How does a nanobody grip a helical surface where small hydrophobic side chains lie among amides, hydroxyls and charges? It must cover the greasy parts without leaving buried polar groups unpaired. That is the problem at this site on a DUF3168 domain-containing protein from Psychrobacter.

Target: MDASKLIKSVLDPIVAGRVYPLKVPETAAAIVKGKPYIVYTPITSIDITTDDGHTGHERVPIQIDVYATTYGEANDTMKLALKQISNNIEGAAFDGRSPFPDPDLYRQTADIRIWGTIF

Starting nanobody: QVQLQESGGGLVQPGGSLRLSCAASGSTSSIYRMGWYRQDPGKGRELVALIFSSGFPEYAGSVKGRFTISRDNAKNTVYLEMSSLKPEDTAVYYCNARSLDRDGNTYDFWGQGTQVTVSS

This is the structural model for those sequences.
């Protein structure tokens, strides 16, 4: 199961498709301007033991970042995002969330783990 | 406010194929996920396949590799292509649509079901 495609598909309806892996691409800069958007970052290397140690039955840790022009909008958008994950991804685990400093926008970050394959 | 119309069920021999269709009408703009569940008499409904509006599908393990879900967004219609059918696939198949409101609440809508019977 492709954890990245799943998380994007689940979160797209929250922010009209403004869901991006790793960073907002330059081609989307105008699309996200003044609007809340989500960036997700799968953590692909949490086990340093061996290259044969993963079986595809491990939770993939994913950092979810919400950016918005106001604190309230960032907070509300994160609440909706985590609710949508809970409603659509069985076995999702939530490790916490917090506001996070950003020079230009209000940011909320959350850590989740979902079942899937890293490689 | 969402109505779902299934079609395509019937009687088929083991190893055969069927195609189920489900057309959504009404207030369809908030639907982000459609899918198929199935139910044996006296049992709960079990997930068969889901498809998000993005086109990303998910399958129950028991049907993976034999069933294919697809979606025509212009027609608000979802399809389930079933191949290599087994007697264990005999069930009433229900179309499901899930919507999202502005407060983040989800709502499920169900069709009336279509019978699939796999028997010689």
């Amino acid at each position: 199961m492709d954890a990245s495609k799943l998380i994007k598909s689940v979160l797209d309806p929250i922010v009209a498709g403004r869901v991006y892996p790793l960073k907002v691409p330059e081609t989307a800069a105008a699309i996200v301007k003044g609007k809340p958007y989500i960036v997700y970052t799968p953590i692909t290397s949490i086990d340093i033991t061996t290259d044969d140690g993963h079986t595809g039955h491990e939770r993939v840790p994913i950092q979810i970042d919400v950016y918005a022009t106001t604190y309230g909008e960032a907070n509300d958008t994160m609440k909706l995002a985590l609710k949508q994950i809970s409603n659509n991804i069985e076995g999702a685990a939530f490790d916490g969330r917090s506001p996070f400093p950003d020079p230009d926008l209000y940011r909320q970050t959350a850590d989740i783990r979902i079942w899937g394959t890293i490689f | 406010q969402v109505q779902l119309q299934e079609s395509g069920g019937g009687l088929v021999q083991p190893g055969g194929s069927l195609r189920l269709s489900c057309a959504a009408s009404g207030s369809t703009s908030s639907i982000y996920r459609m899918g198929w569940y199935r139910q044996d008499p006296g049992k709960g409904r079990e997930l068969v396949a889901l498809i998000f509006s993005s086109g990303f599908p998910e399958y129950a393990g028991s049907v993976k590799g034999r069933f294919t879900i697809s979606r025509d967004n212009a027609k608000n219609t979802v399809y389930l292509e079933m191949s290599s059918l087994k007697p264990e696939d005999t069930a009433v198949y229900y179309c499901n649509a899930r919507s999202l409101d502005r407060d983040g609440n989800t709502y499920d809508f169900w069709g009336q079901g279509t019978q699939v019977t796999v028997s010689s």

Structures and outcomes alike are computed, reflecting a model's assessment of each interface rather than measurements. Every mutation is made in the nanobody, on the current lead, and numbering is sequential along each chain.

## Variant 1

Are arginine 33 to threonine and arginine 98 to tyrosine a help or a hindrance?

Prediction: A major hindrance. In the lead, Arg33 in CDR1 hydrogen-bonds to target Asn88, and Arg98 in CDR3 to the backbone of target Asn87. The variant cannot be placed reliably, perhaps because both long donors are gone.

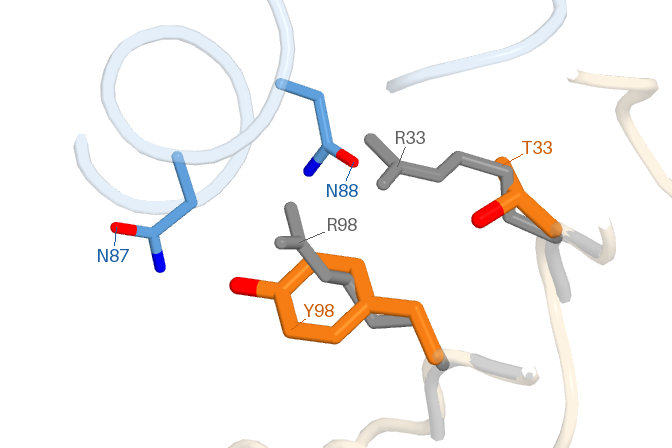
Binder Thr33 and Tyr98 (orange) replace arginines (gray), overlaid on the earlier pose beside target Asn87 and Asn88 (blue). Each close-up shows one of several predicted models, with close polar atoms joined by dashes; the text follows the consensus of the predictions, so the two can differ.

## Variant 2

Are glutamate 58 to tyrosine and arginine 98 to leucine favourable or unfavourable?

Prediction: Very unfavourable, with no dependable pose. Binder Glu58 in CDR2 only grazes target Met1 and Leu6. Leucine cannot supply arginine's bond to target Asn87, though either mutation could be responsible.

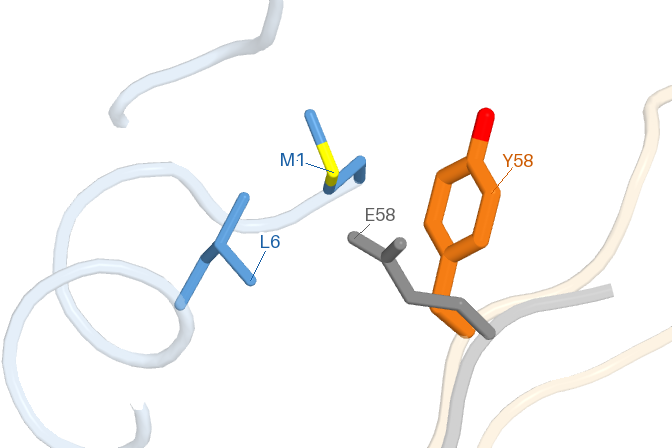
Glutamate 58 to tyrosine, with target Met1 and Leu6.

## Variant 3

Would phenylalanine 52 to tyrosine with phenylalanine 56 to methionine mature affinity?

Prediction: No, expected affinity erodes sharply, and placement becomes uncertain. The lead's two CDR2 rings cover target Lys5, Leu6, Ser9 and Val10. An added hydroxyl or a lost ring may spoil that fit.

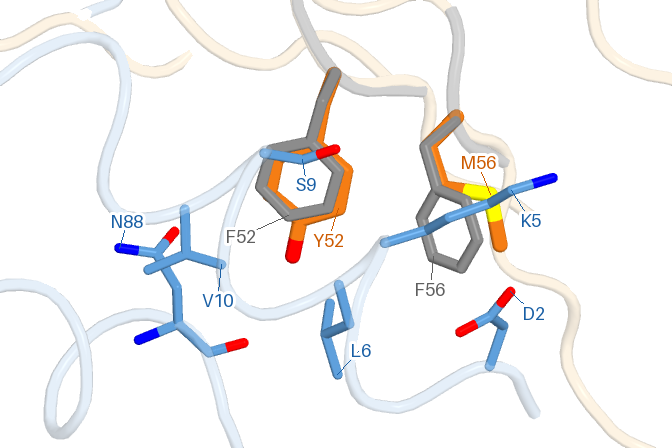
New binder Tyr52 and Met56 on the earlier pose, with target Asp2, Lys5, Leu6, Ser9, Val10 and Asn88.

## Variant 4

Are tyrosine 32 to proline and phenylalanine 56 to threonine harmful or helpful?

Prediction: Very harmful, leaving no convincing complex. Binder Tyr32 lies against target Pro13, Gln84 and Asn88, hydrogen-bonding to the last. Both mutations remove aromatic surface, and proline may also distort CDR1.

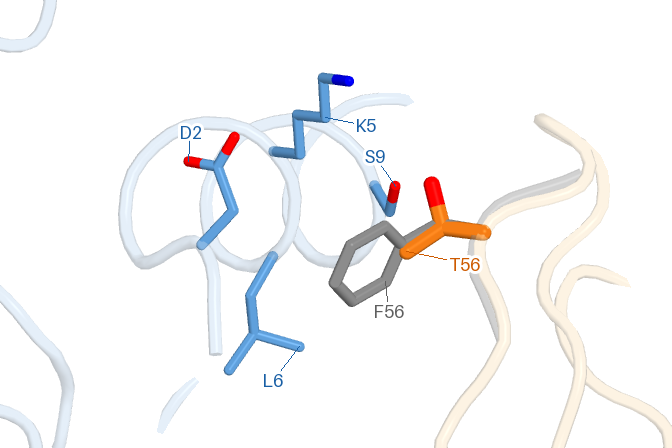
Phenylalanine 56 to threonine on the earlier pose, with target Asp2, Lys5, Leu6 and Ser9.

## Variant 5

Do arginine 102 to tryptophan and aspartate 103 to phenylalanine make a stronger binder or a weaker one?

Prediction: A weaker one. Both original CDR3 residues skim target Leu80, and the aspartate also brushes Lys83. Tryptophan finds no consistent partner and phenylalanine merely grazes Leu80, so the rings apparently bury little.

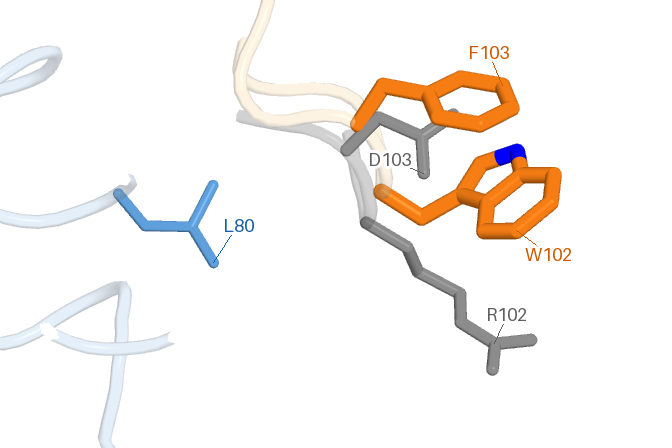
New binder Trp102 and Phe103, with target Leu80.

## Variant 6

Does binding get worse or better with glutamate 58 to aspartate and asparagine 105 to glutamine?

Prediction: Worse, most likely. Binder Asp58 settles against target Met1, but position 105 loses its hydrogen bond to target Lys83. The longer amide may be poorly positioned.

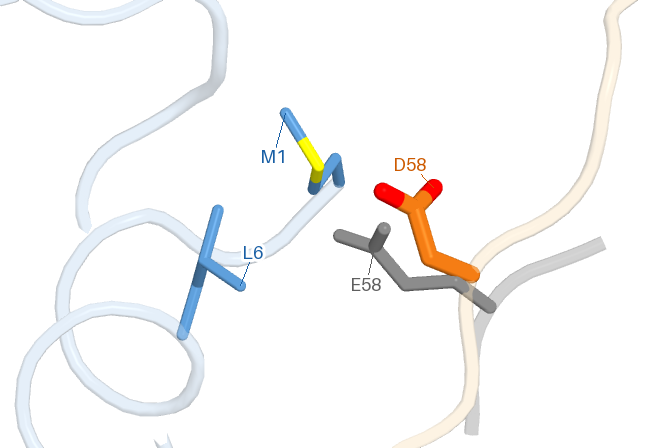
Glutamate 58 to aspartate, with target Met1 and Leu6.

## Variant 7

What is the verdict on glutamate 58 to glutamine with asparagine 105 to aspartate: help or hindrance?

Prediction: A help, and this becomes the current lead. Binder Asp105 turns the hydrogen bond with target Lys83 into a salt bridge, while Gln58 only brushes target Met1, Leu6 and Asn88. Charge pairing is a plausible explanation, although neither mutation is tested alone.

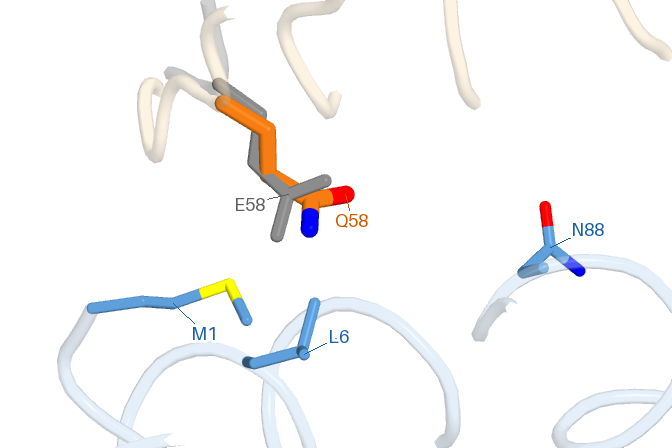
Glutamate 58 to glutamine, with target Met1, Leu6 and Asn88.

## Variant 8

Are arginine 33 to histidine and phenylalanine 52 to glutamine favourable or unfavourable?

Prediction: Strongly unfavourable, without a trustworthy pose. Histidine may fall short of target Asn88, and glutamine offers a polar amide where a ring covers hydrophobic target Leu6 and Val10.

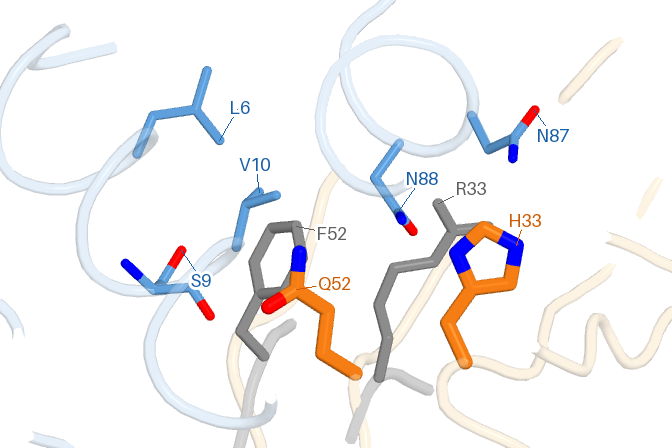
New binder His33 and Gln52, with target Leu6, Ser9, Val10, Asn87 and Asn88.

## Variant 9

Would tyrosine 32 to asparagine with aspartate 105 to tryptophan count as affinity-maturing?

Prediction: No, modelled affinity falls steeply. The docking is unresolved, plausibly because the binder surrenders both its ring over target Pro13 and its charge opposite target Lys83.

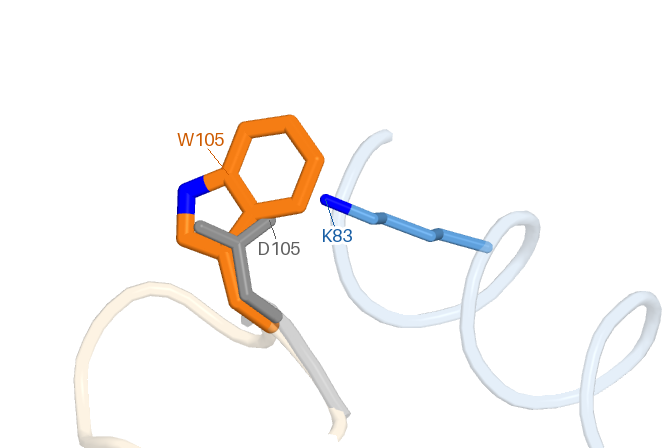
Aspartate 105 to tryptophan on the earlier pose, with target Lys83.

## Variant 10

Do tyrosine 32 to glutamine and serine 54 to arginine harm or help the complex?

Prediction: They harm it greatly, and no reliable arrangement emerges. The CDR1 ring disappears again, and arginine may be too bulky where the binder's small Ser54 hydrogen-bonds to target Ser9.

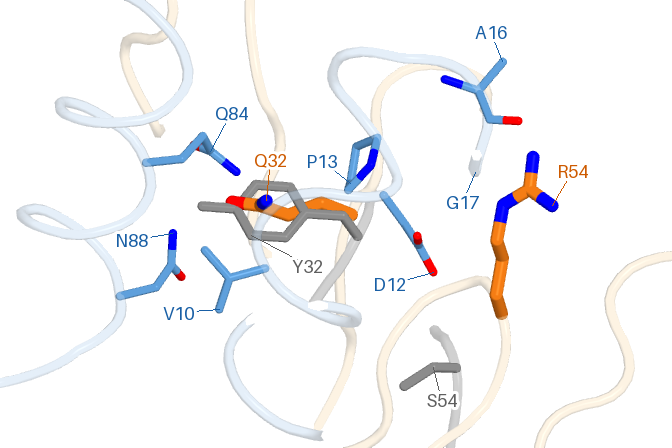
New binder Gln32 and Arg54, with target Val10, Asp12, Pro13, Ala16, Gly17, Gln84 and Asn88.

## Variant 11

With arginine 98 to serine and leucine 100 to methionine, is the binder stronger or weaker?

Prediction: Weaker. Methionine keeps leucine's contacts with target Pro13 and Gln84 and adds Ile14, but serine loses the bond to the backbone of target Asn87. The extra packing seemingly fails to compensate.

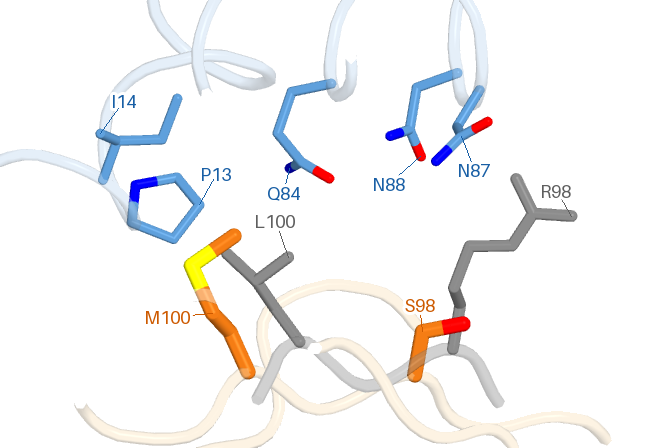
New binder Ser98 and Met100, with target Pro13, Ile14, Gln84, Asn87 and Asn88.

## Variant 12

Is binding worse or better with arginine 33 to lysine and proline 57 to glutamate?

Prediction: Probably worse. Lysine preserves the hydrogen bond to target Asn88, and position 57 has no consistent target contact before or after. Binder Phe56 loses its packing against target Asp2, but the contacts offer no clear explanation.

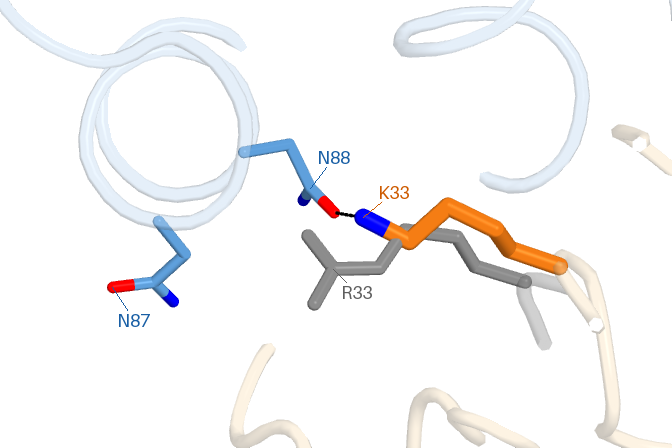
Arginine 33 to lysine, with target Asn87 and Asn88.

## Variant 13

Are phenylalanine 52 to serine and serine 54 to glutamine a help or a hindrance?

Prediction: A severe hindrance, with the pose in doubt. Serine is probably too small to cover target Leu6 and Val10, while glutamine may overshoot target Ser9.

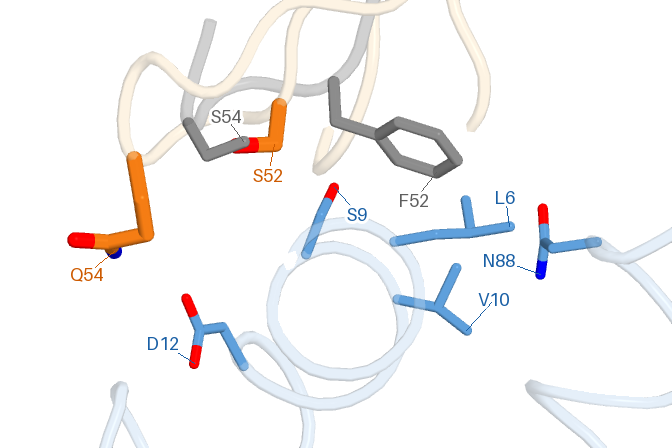
New binder Ser52 and Gln54, with target Leu6, Ser9, Val10, Asp12 and Asn88.

## Variant 14

Is phenylalanine 56 to tyrosine with threonine 106 to valine favourable or unfavourable?

Prediction: Favourable, and both join the current lead. Tyrosine retains the packing against target Asp2, Lys5 and Leu6, adding a hydrogen bond to the Asp2 backbone. Valine, shaped like threonine but nonpolar, still rests on target Asn87. Either could contribute.

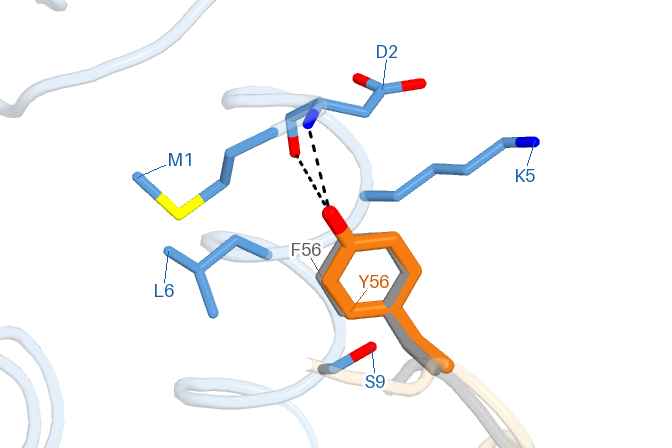
Phenylalanine 56 to tyrosine, with target Met1, Asp2, Lys5, Leu6 and Ser9.

## Variant 15

Would serine 54 to asparagine with glycine 104 to arginine mature affinity?

Prediction: No, computed affinity drops sharply. Asparagine keeps the bond to target Ser9, and arginine leans on target Leu80, which glycine only grazes. Binder Tyr32 gains a bond to target Gln84, but Tyr56 trades packing on target Asp2 for Ser9, and Val106 loses target Asn87. Added bulk may shift the interface, though the contacts hardly explain so large a loss.

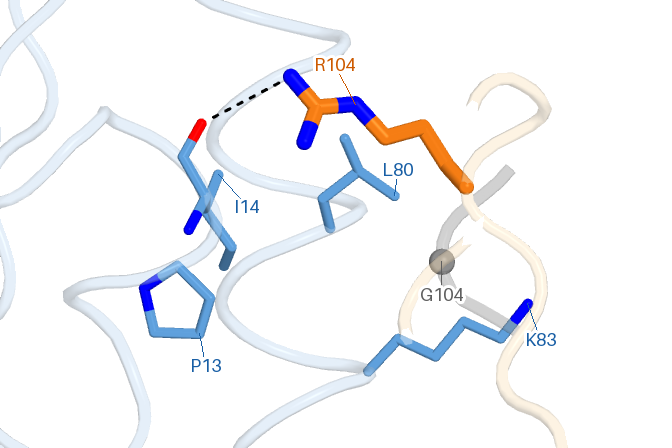
Glycine 104 to arginine, with target Pro13, Ile14, Leu80 and Lys83.

## Variant 16

Are tyrosine 32 to glutamine and phenylalanine 52 to isoleucine harmful or helpful?

Prediction: Very harmful, with no credible placement. Isoleucine is hydrophobic but may not match a flat ring against target Leu6 and Val10, and glutamine probably covers target Pro13 poorly.

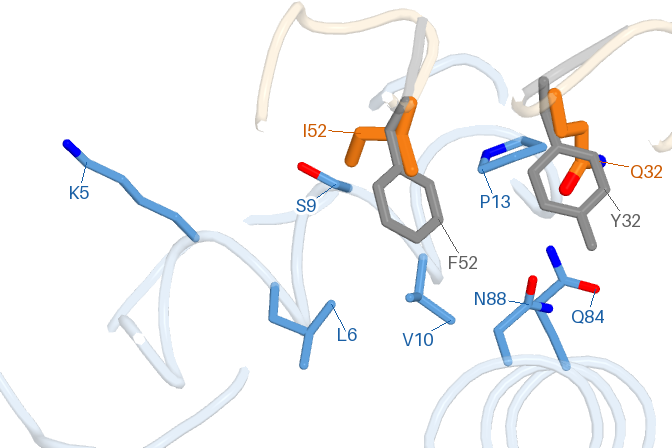
New binder Gln32 and Ile52 on the earlier pose, with target Lys5, Leu6, Ser9, Val10, Pro13, Gln84 and Asn88.

## Variant 17

Do phenylalanine 52 to tryptophan and leucine 100 to valine give a stronger binder or a weaker one?

Prediction: A stronger one, and both are kept. Tryptophan covers target Leu6, Ser9 and Val10 and extends to Asn88. Binder Val100 and Tyr32 hold target Pro13 but release Gln84. Binder Arg98 switches its hydrogen bond from target Asn87 to Asn88, which binder Arg33 lets go. The larger ring and smaller neighbour may together allow a closer fit.

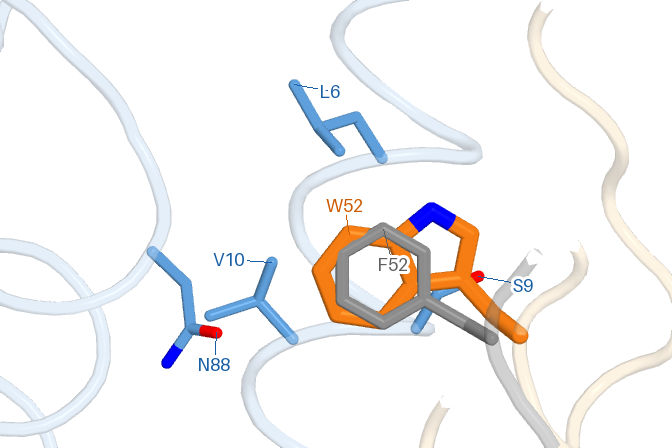
Phenylalanine 52 to tryptophan, with target Leu6, Ser9, Val10 and Asn88.

## What does this target want?

Variant 17 is the best design, predicted to bind far better than the start. It carries Trp52, Tyr56, Gln58, Val100, Asp105 and Val106.

Final nanobody: QVQLQESGGGLVQPGGSLRLSCAASGSTSSIYRMGWYRQDPGKGRELVALIWSSGYPQYAGSVKGRFTISRDNAKNTVYLEMSSLKPEDTAVYYCNARSVDRDGDVYDFWGQGTQVTVSS

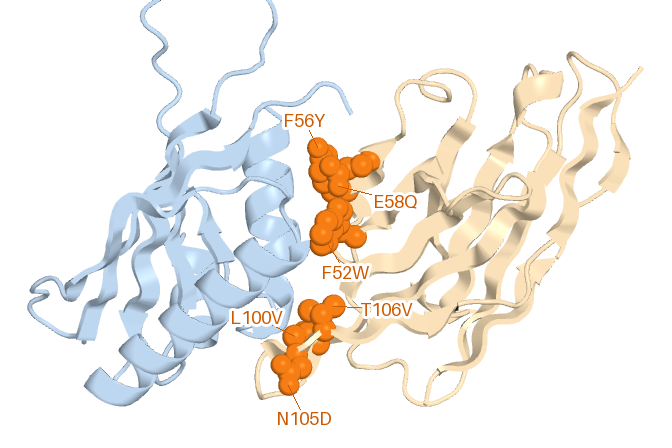
The final complex, with the target pale blue, the binder pale orange and the changed side chains as orange spheres.

The predictions favor an aromatic core on the binder: Tyr32 against target Pro13 and Asn88, Trp52 over target Leu6 and Val10, and Tyr56 along target Asp2, Lys5 and Leu6. Around it, they favor small Ser54 bonding to target Ser9, a long Arg98 donor reaching target Asn87 or Asn88, and acidic Asp105 opposite target Lys83. Compact valines at 100 and 106 suit target Pro13 and Asn87, respectively.

The predictions discourage removing the core rings, replacing the arginines at 33 or 98, enlarging positions 54 or 104, and adding aromatics at peripheral 102 and 103. Because all mutations come in pairs, each single-position preference remains an inference.